The target is a Toprim domain protein from Bacillales. The site is a surface of helices, strands and loops that mixes charged side chains with aromatic ones, and the binder is a helical miniprotein of 63 residues.

Target sequence: MQKVIIVEGKTDQRRLEEVLAEPVTFLLTHGTLGEEELLRRLLPYEREDVYIFVDADEPGNRLRRLLGRWFPRAKHLYTRKIYREIAHTPLAYLARVLDEAHFAVREEWLLAWERKVNGKERGRRRRRGRNRHFDEEEGSEGRGT

Starting binder: MRELLEILRSARDPDEGRRRYLEALPRAPGISEEDRAFYRQVVRNAPSLEQQIDFMEQMIAEQ

All structures and outcomes here are computer predictions, untested by experiment.

At the start, the binder's third helix runs along the target from Arg64 to His76, while its fourth lies against the target's Ala56, Asn61, Tyr78 and Lys81. Every substitution is in the binder, and each mutant is compared with the working design, the best one so far.

What happens with N45L and A46E?

Prediction: computed binding drops sharply, and the model cannot place the binder reliably. Asn45, in the third helix, hydrogen-bonds to the target backbone at Pro72 and Ala74, which a leucine side chain cannot do. That is a plausible cause, though the new charge at loop position 46, previously free of steady contacts, may contribute.

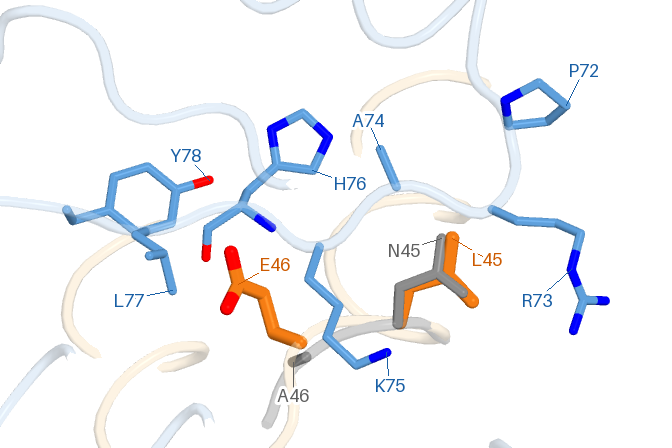
N45L and A46E overlaid on the starting pose near target residues Pro72 to Tyr78, with old side chains gray, new ones orange and the target's blue. These views use one predicted model apiece and draw its polar contacts as dashes; the description keeps to bonds found in a majority of the models.

How does F55M fare in the fourth helix?

Prediction: computed binding is essentially unchanged. Methionine rests against the target's Tyr78 just as phenylalanine does, suggesting that a flexible hydrophobic side chain can stand in for the ring. The working design keeps Phe55.

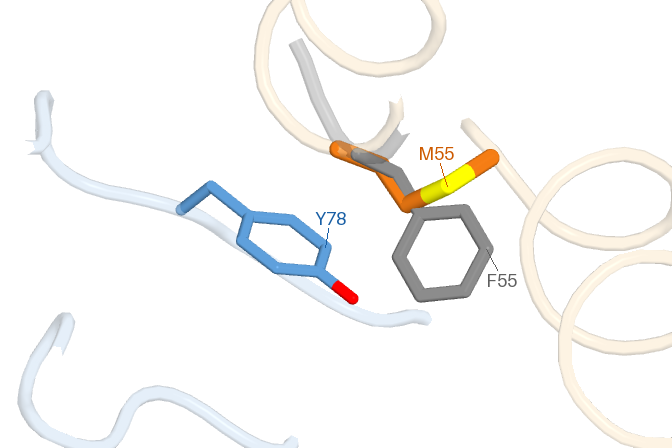
F55M beside the target's Tyr78.

What does F38D do in the third helix?

Prediction: much weaker predicted binding, with no dependable placement. Phe38 lies against the target's Arg64, Arg65 and His76. Aspartate might seem a natural partner for arginines, but they also offer long carbon stems and flat ends, which a broad ring probably covers far better.

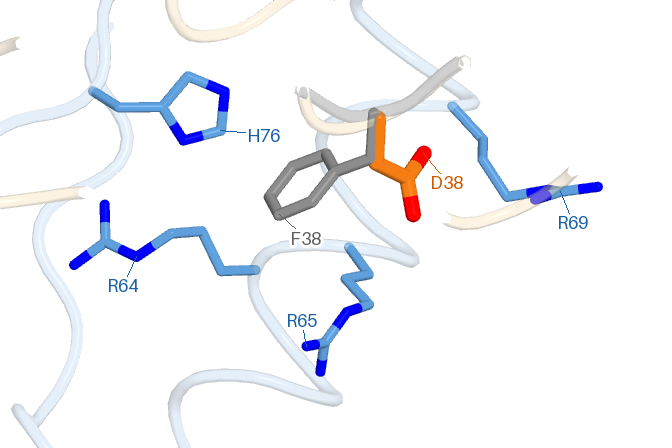
F38D overlaid on the starting pose, with target Arg64, Arg65, Arg69 and His76.

And E50H, in the fourth helix?

Prediction: computed binding goes up. Glu50 sits near the target's Glu100, negative beside negative. Histidine removes that likely repulsion and hydrogen-bonds to both Glu100 and Arg96. The binder also shifts, bringing its loop residues Pro47 and Ser48 against the target's Leu77 and Glu100, respectively. E50H joins the working design.

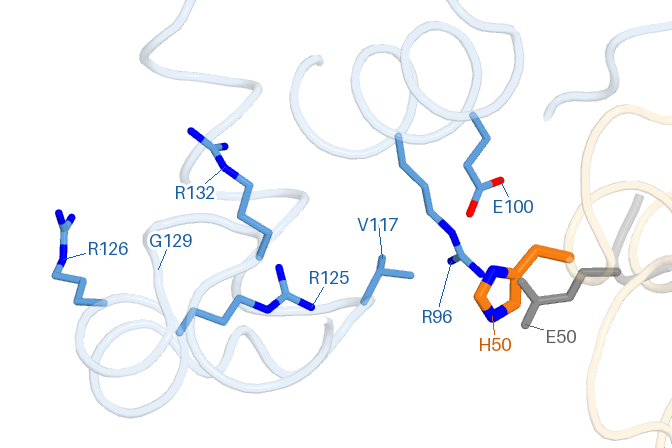
E50H with nearby target residues, including Arg96 and Glu100.

What comes of E34V?

Prediction: no real change in computed binding. Glu34, in the third helix, starts out in a salt bridge with the target's Arg69, but only grazes it in the working design. Valine makes no lasting contact, so little seems to be lost. Glu34 stays.

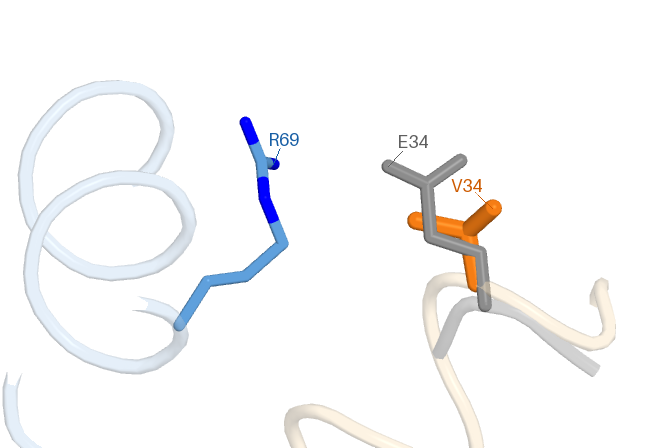
E34V near the target's Arg69.

How do V42H and S48K behave together?

Prediction: predicted binding is far weaker, and no reliable complex emerges. Val42, in the third helix, rests on the target's His76, where a larger, polar ring may not fit. Lysine at 48 could in principle pair with the target's Glu100, but replaces a short serine already hydrogen-bonded there. Either substitution could be responsible.

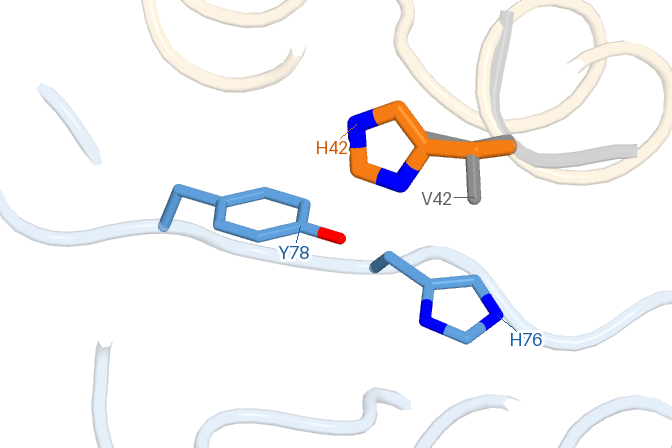
V42H overlaid on the working design's pose, beside target His76 and Tyr78.

What about F38Q with M59N?

Prediction: computed binding falls steeply, leaving the binder's position uncertain. Phe38 covers the target's Arg64 and Arg65, and Met59, in the fourth helix, leans on the target's Asn61. Both become polar amides, so lost hydrophobic contact is a reasonable explanation.

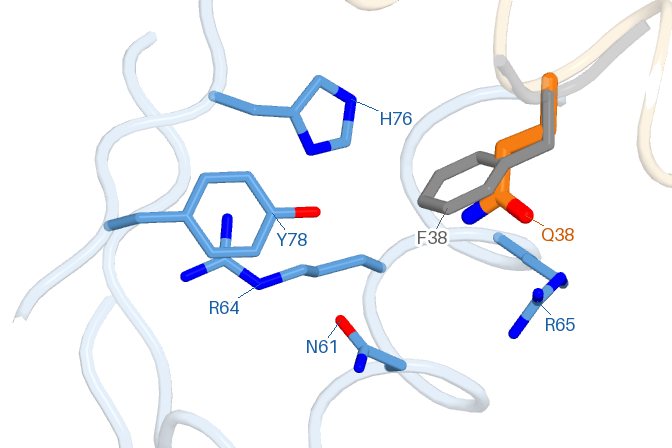
F38Q overlaid on the working design's pose, with target Asn61, Arg64, Arg65, His76 and Tyr78.

Where do P47S and E62D lead?

Prediction: to weaker predicted binding. Serine trades proline's fit against the target's Leu77 and Ala101 for a hydrogen bond to the Glu100 backbone, and the binder's Gln51 loses contact with target Leu77 and Tyr78. Near the binder's end, Asp62 keeps a hydrogen bond to the target's Asn61 and gains a salt bridge with Lys81, but sits close to the target's negative Glu58. The new polar bonds apparently fail to cover these costs.

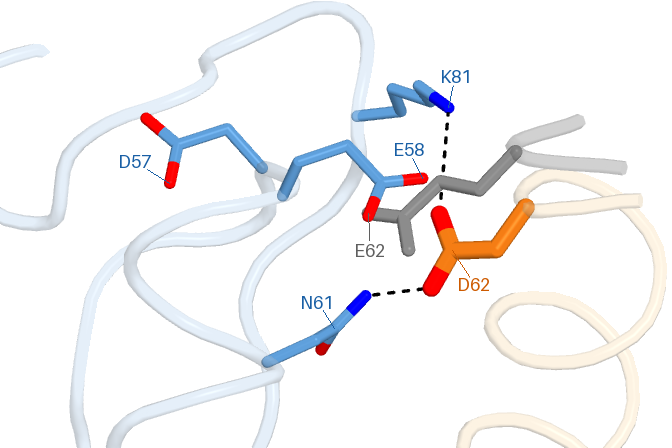
E62D among the target's Asp57, Glu58, Asn61 and Lys81.

What if S48H is paired with H50E?

Prediction: computed binding goes down, and the model settles on no clear pose. Ser48 and His50 both hydrogen-bond to the target's Glu100. This mutant swaps the serine for a bulky ring and restores the negative charge at 50, which probably brings back the repulsion.

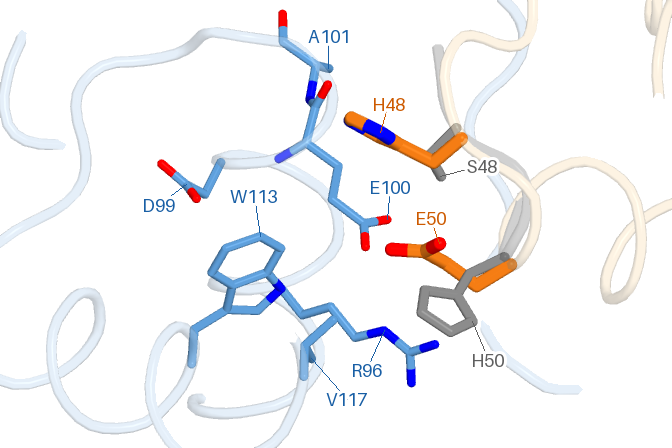
S48H and H50E overlaid on the working design's pose, near target Arg96, Asp99, Glu100 and Ala101.

How does the third helix respond to Q41F and R44F?

Prediction: a large loss of computed binding, without a trustworthy placement. Gln41 hydrogen-bonds to the target backbone at Gly68 and Pro72, while Arg44 only brushes Pro72. Exposed backbone favors a polar partner, and phenylalanine offers no such bonds, so position 41 is the likelier culprit.

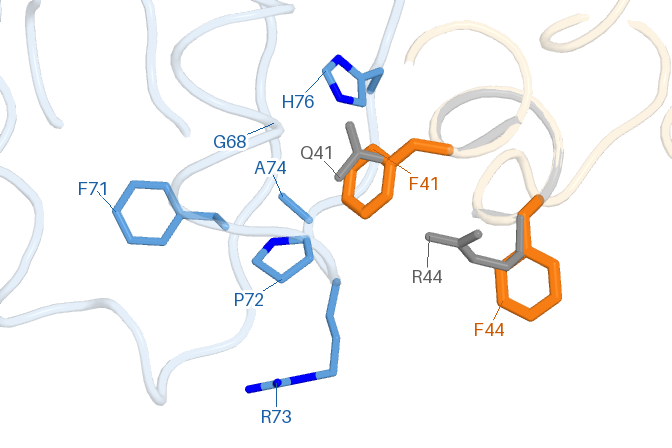
Q41F and R44F overlaid on the working design's pose, with target Gly68, Phe71 to Ala74, and His76.

What is the effect of S10A and Q58N?

Prediction: predicted binding is much stronger. In the fourth helix, Gln58 hydrogen-bonds to the backbone of the target's Ala56. The shorter asparagine bonds to the Thr79 backbone instead, nestling against Tyr78 and Lys81, and the binder's Phe38 regains contact with the target's His76. Position 10, in the first helix, has no steady target contact either way. The better-seated amide is the more obvious explanation, but alanine may also steady its helix. Both substitutions carry forward.

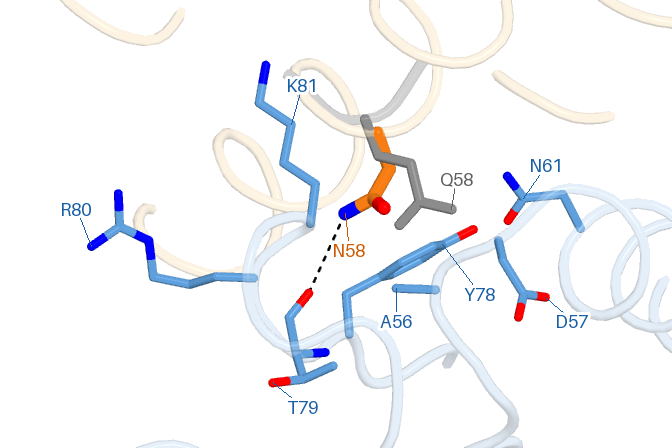
Q58N with the target's Ala56, Asn61, Tyr78, Thr79 and Lys81.

What do F38M and P47G bring?

Prediction: computed binding goes down a long way. Met38 still covers the target's Arg64 and Arg65 but misses His76. Glycine gives up proline's contacts with the target's Leu77 and Ala101, and probably loosens the loop too. Extra backbone hydrogen bonds from the binder's Gln41 do not make up the difference.

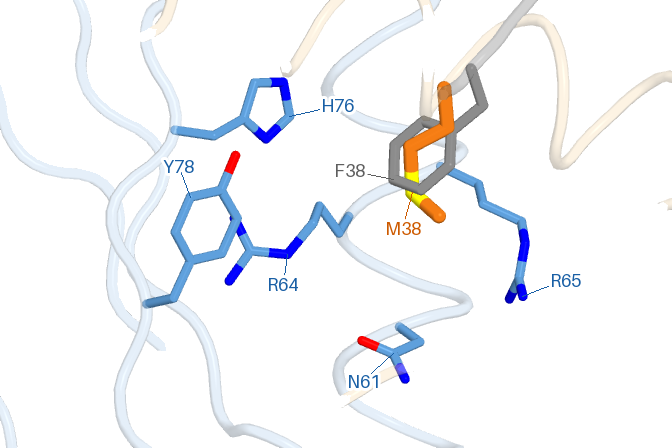
F38M beside target Arg64, Arg65, His76 and Tyr78.

And P47A together with E57Y?

Prediction: far weaker predicted binding. Alanine only skims the target's Glu100 and Ala101, leaving Leu77 behind. In the fourth helix, Glu57 has a faint contact with the target's Lys81, and tyrosine finds no steady partner. The binder's Asn58 also loses its hold on target Thr79 and Lys81, so the damage appears to spread along the interface.

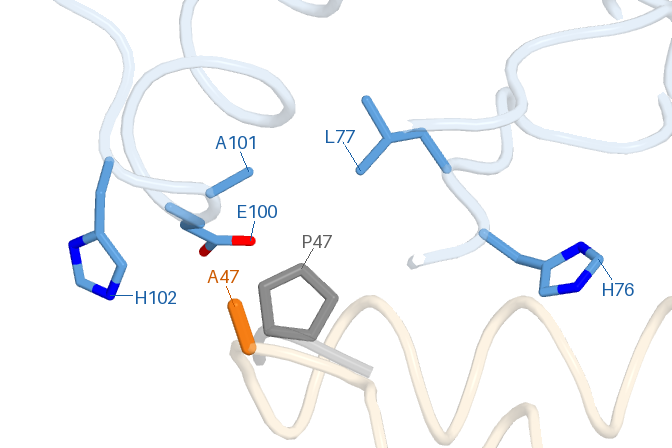
P47A near the target's Leu77, Glu100, Ala101 and His102.

How does P47M combine with E62D?

Prediction: computed binding again declines heavily. Methionine reaches the target's Lys75, Ala101 and His102, but not Leu77. Asp62 exchanges glutamate's salt bridge with the target's Arg65 for a hydrogen bond to Asn61, and the binder's Gln51 lets go of target Leu77 and Tyr78. Proline's compact, rigid shape may matter more than hydrophobicity alone, though it is never replaced on its own.

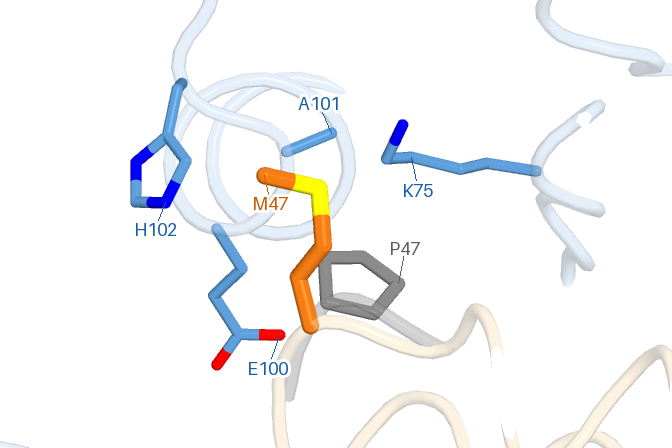
P47M, with the previous binder overlaid on the new pose, beside target Lys75, Glu100, Ala101 and His102.

What follows from F38P and N58Y?

Prediction: predicted binding is much weaker, and the complex has no convincing arrangement. Proline removes the ring that covers the target's Arg64, Arg65 and His76, and tends to break helices. Tyrosine puts a large ring where a small amide bonds to the target's Thr79 backbone. Either could be enough.

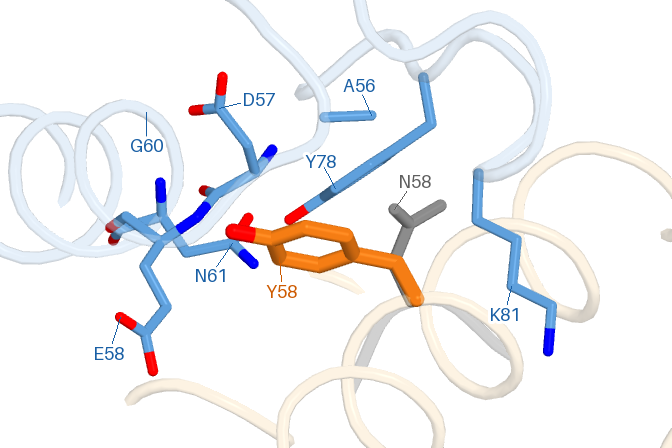
N58Y overlaid on the working design's pose, near target Ala56, Asn61, Tyr78 and Lys81.

What happens with N45Y and E62R?

Prediction: a steep fall in computed binding. Tyr45 touches the target's Arg73 and Ala74 and forms a main-chain hydrogen bond with His76, but asparagine's bonds to the Pro72 and Ala74 backbone are gone. Arg62 finds a salt bridge with the target's Glu58, yet places a positive charge near Arg65, glutamate's former partner. Both changes plausibly hurt.

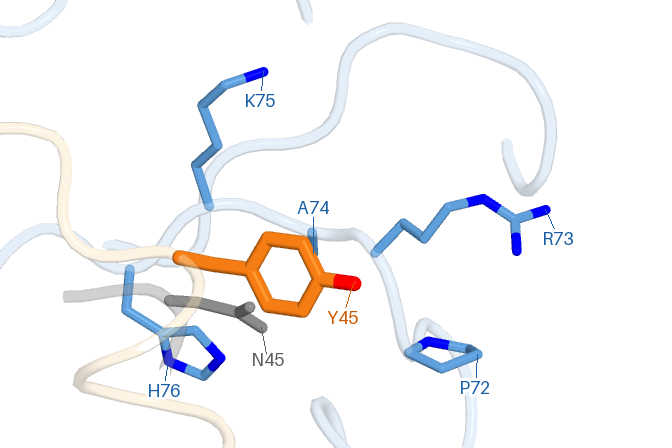
N45Y along target residues Pro72 to His76.

What does E62K do by itself?

Prediction: computed binding goes down sharply. The salt bridge with the target's Arg65 disappears, and lysine makes only glancing contact with target Asp57, Glu58 and Asn61. The binder's Glu34 also loses a salt bridge it has regained with the target's Arg69. A positive charge at 62 seems poorly suited to this arginine-rich edge.

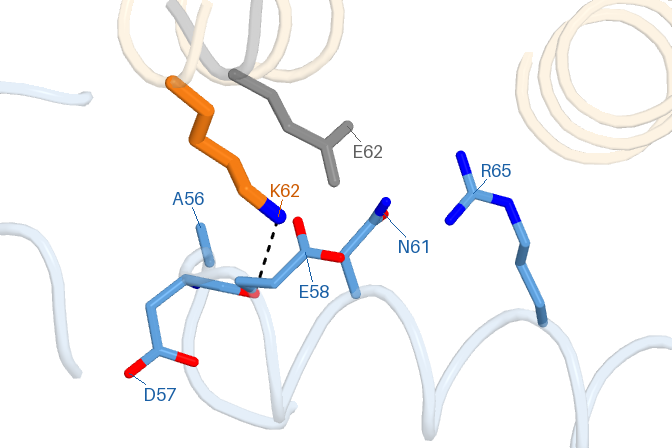
E62K near the target's Asp57, Glu58, Asn61 and Arg65.

How do A46S and D54A fare?

Prediction: predicted binding is stronger. Loop position 46 has no steady target contact before or after. In the fourth helix, Asp54 hydrogen-bonds to the target's Tyr93, which alanine only grazes. The binder's His50 takes over as Tyr93's partner, giving up its hydrogen bond to the target's Arg96, while the binder's Gln51 moves from target Leu77 to Val97. A small, helix-friendly residue may allow this closer fit, though Ser46 could contribute. Both enter the working design.

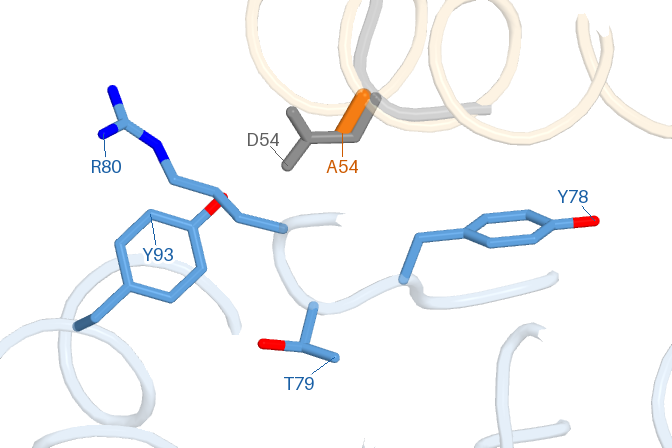
D54A beside target Tyr78, Thr79, Arg80 and Tyr93.

What about F38Y?

Prediction: computed binding goes down. Tyrosine still lies on the target's Arg64 and Arg65, and its hydroxyl bonds to Tyr78, but contact with His76 is lost. The extra hydroxyl may pull the ring from its preferred seat, so Phe38 stays.

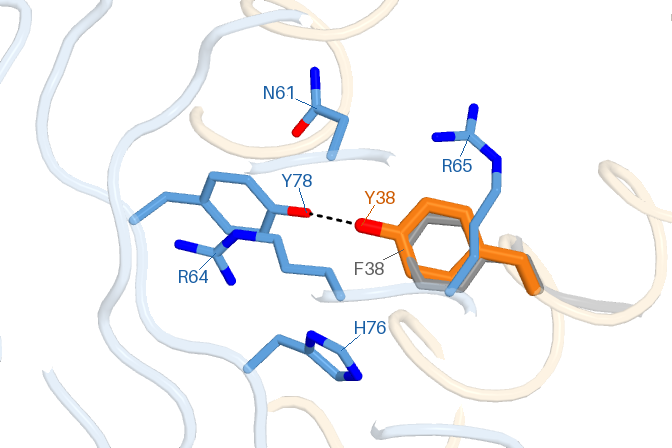
F38Y with the target's Arg64, Arg65, His76 and Tyr78.

The best design overall carries S10A, A46S, E50H, D54A and Q58N. Its predicted binding is much stronger than the starting binder's, and its interface is modelled with confidence.

Final binder: MRELLEILRAARDPDEGRRRYLEALPRAPGISEEDRAFYRQVVRNSPSLHQQIAFMENMIAEQ

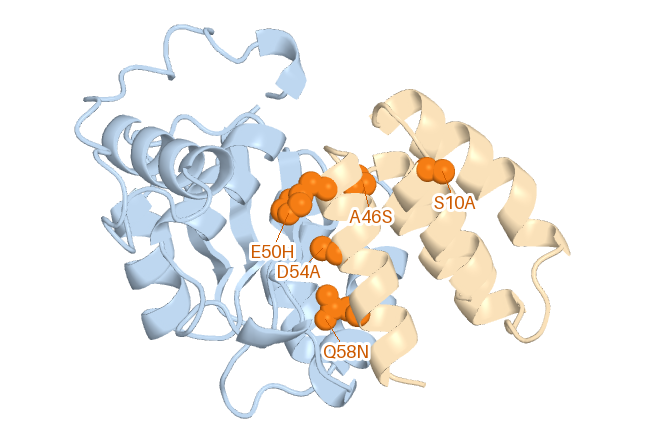
The whole final complex, with the target pale blue, the binder pale orange and side chains that differ from the start as orange spheres.

In the binder's third helix, the predictions favor phenylalanine at 38 over the target's Arg64, Arg65 and His76; even tyrosine does worse. They also favor compact Val42 against the target's His76, and the amides Gln41 and Asn45 along its exposed backbone, although those three are changed only in pairs of substitutions. In the binder's loop, with the same caveat, they favor rigid Pro47 against the target's Leu77 and Ala101, and small, polar Ser48 beside Glu100.

In the fourth helix, the favored pattern is histidine at 50 near the target's Tyr93, Arg96 and Glu100, alanine at 54, phenylalanine or methionine at 55 on the target's Tyr78, a short amide at 58 for the target's Thr79 backbone, and glutamate at 62. The predictions argue against a negative charge at 38 or 50, a positive one at 62, and bulky or greasy replacements for the amides that bond to the target's backbone.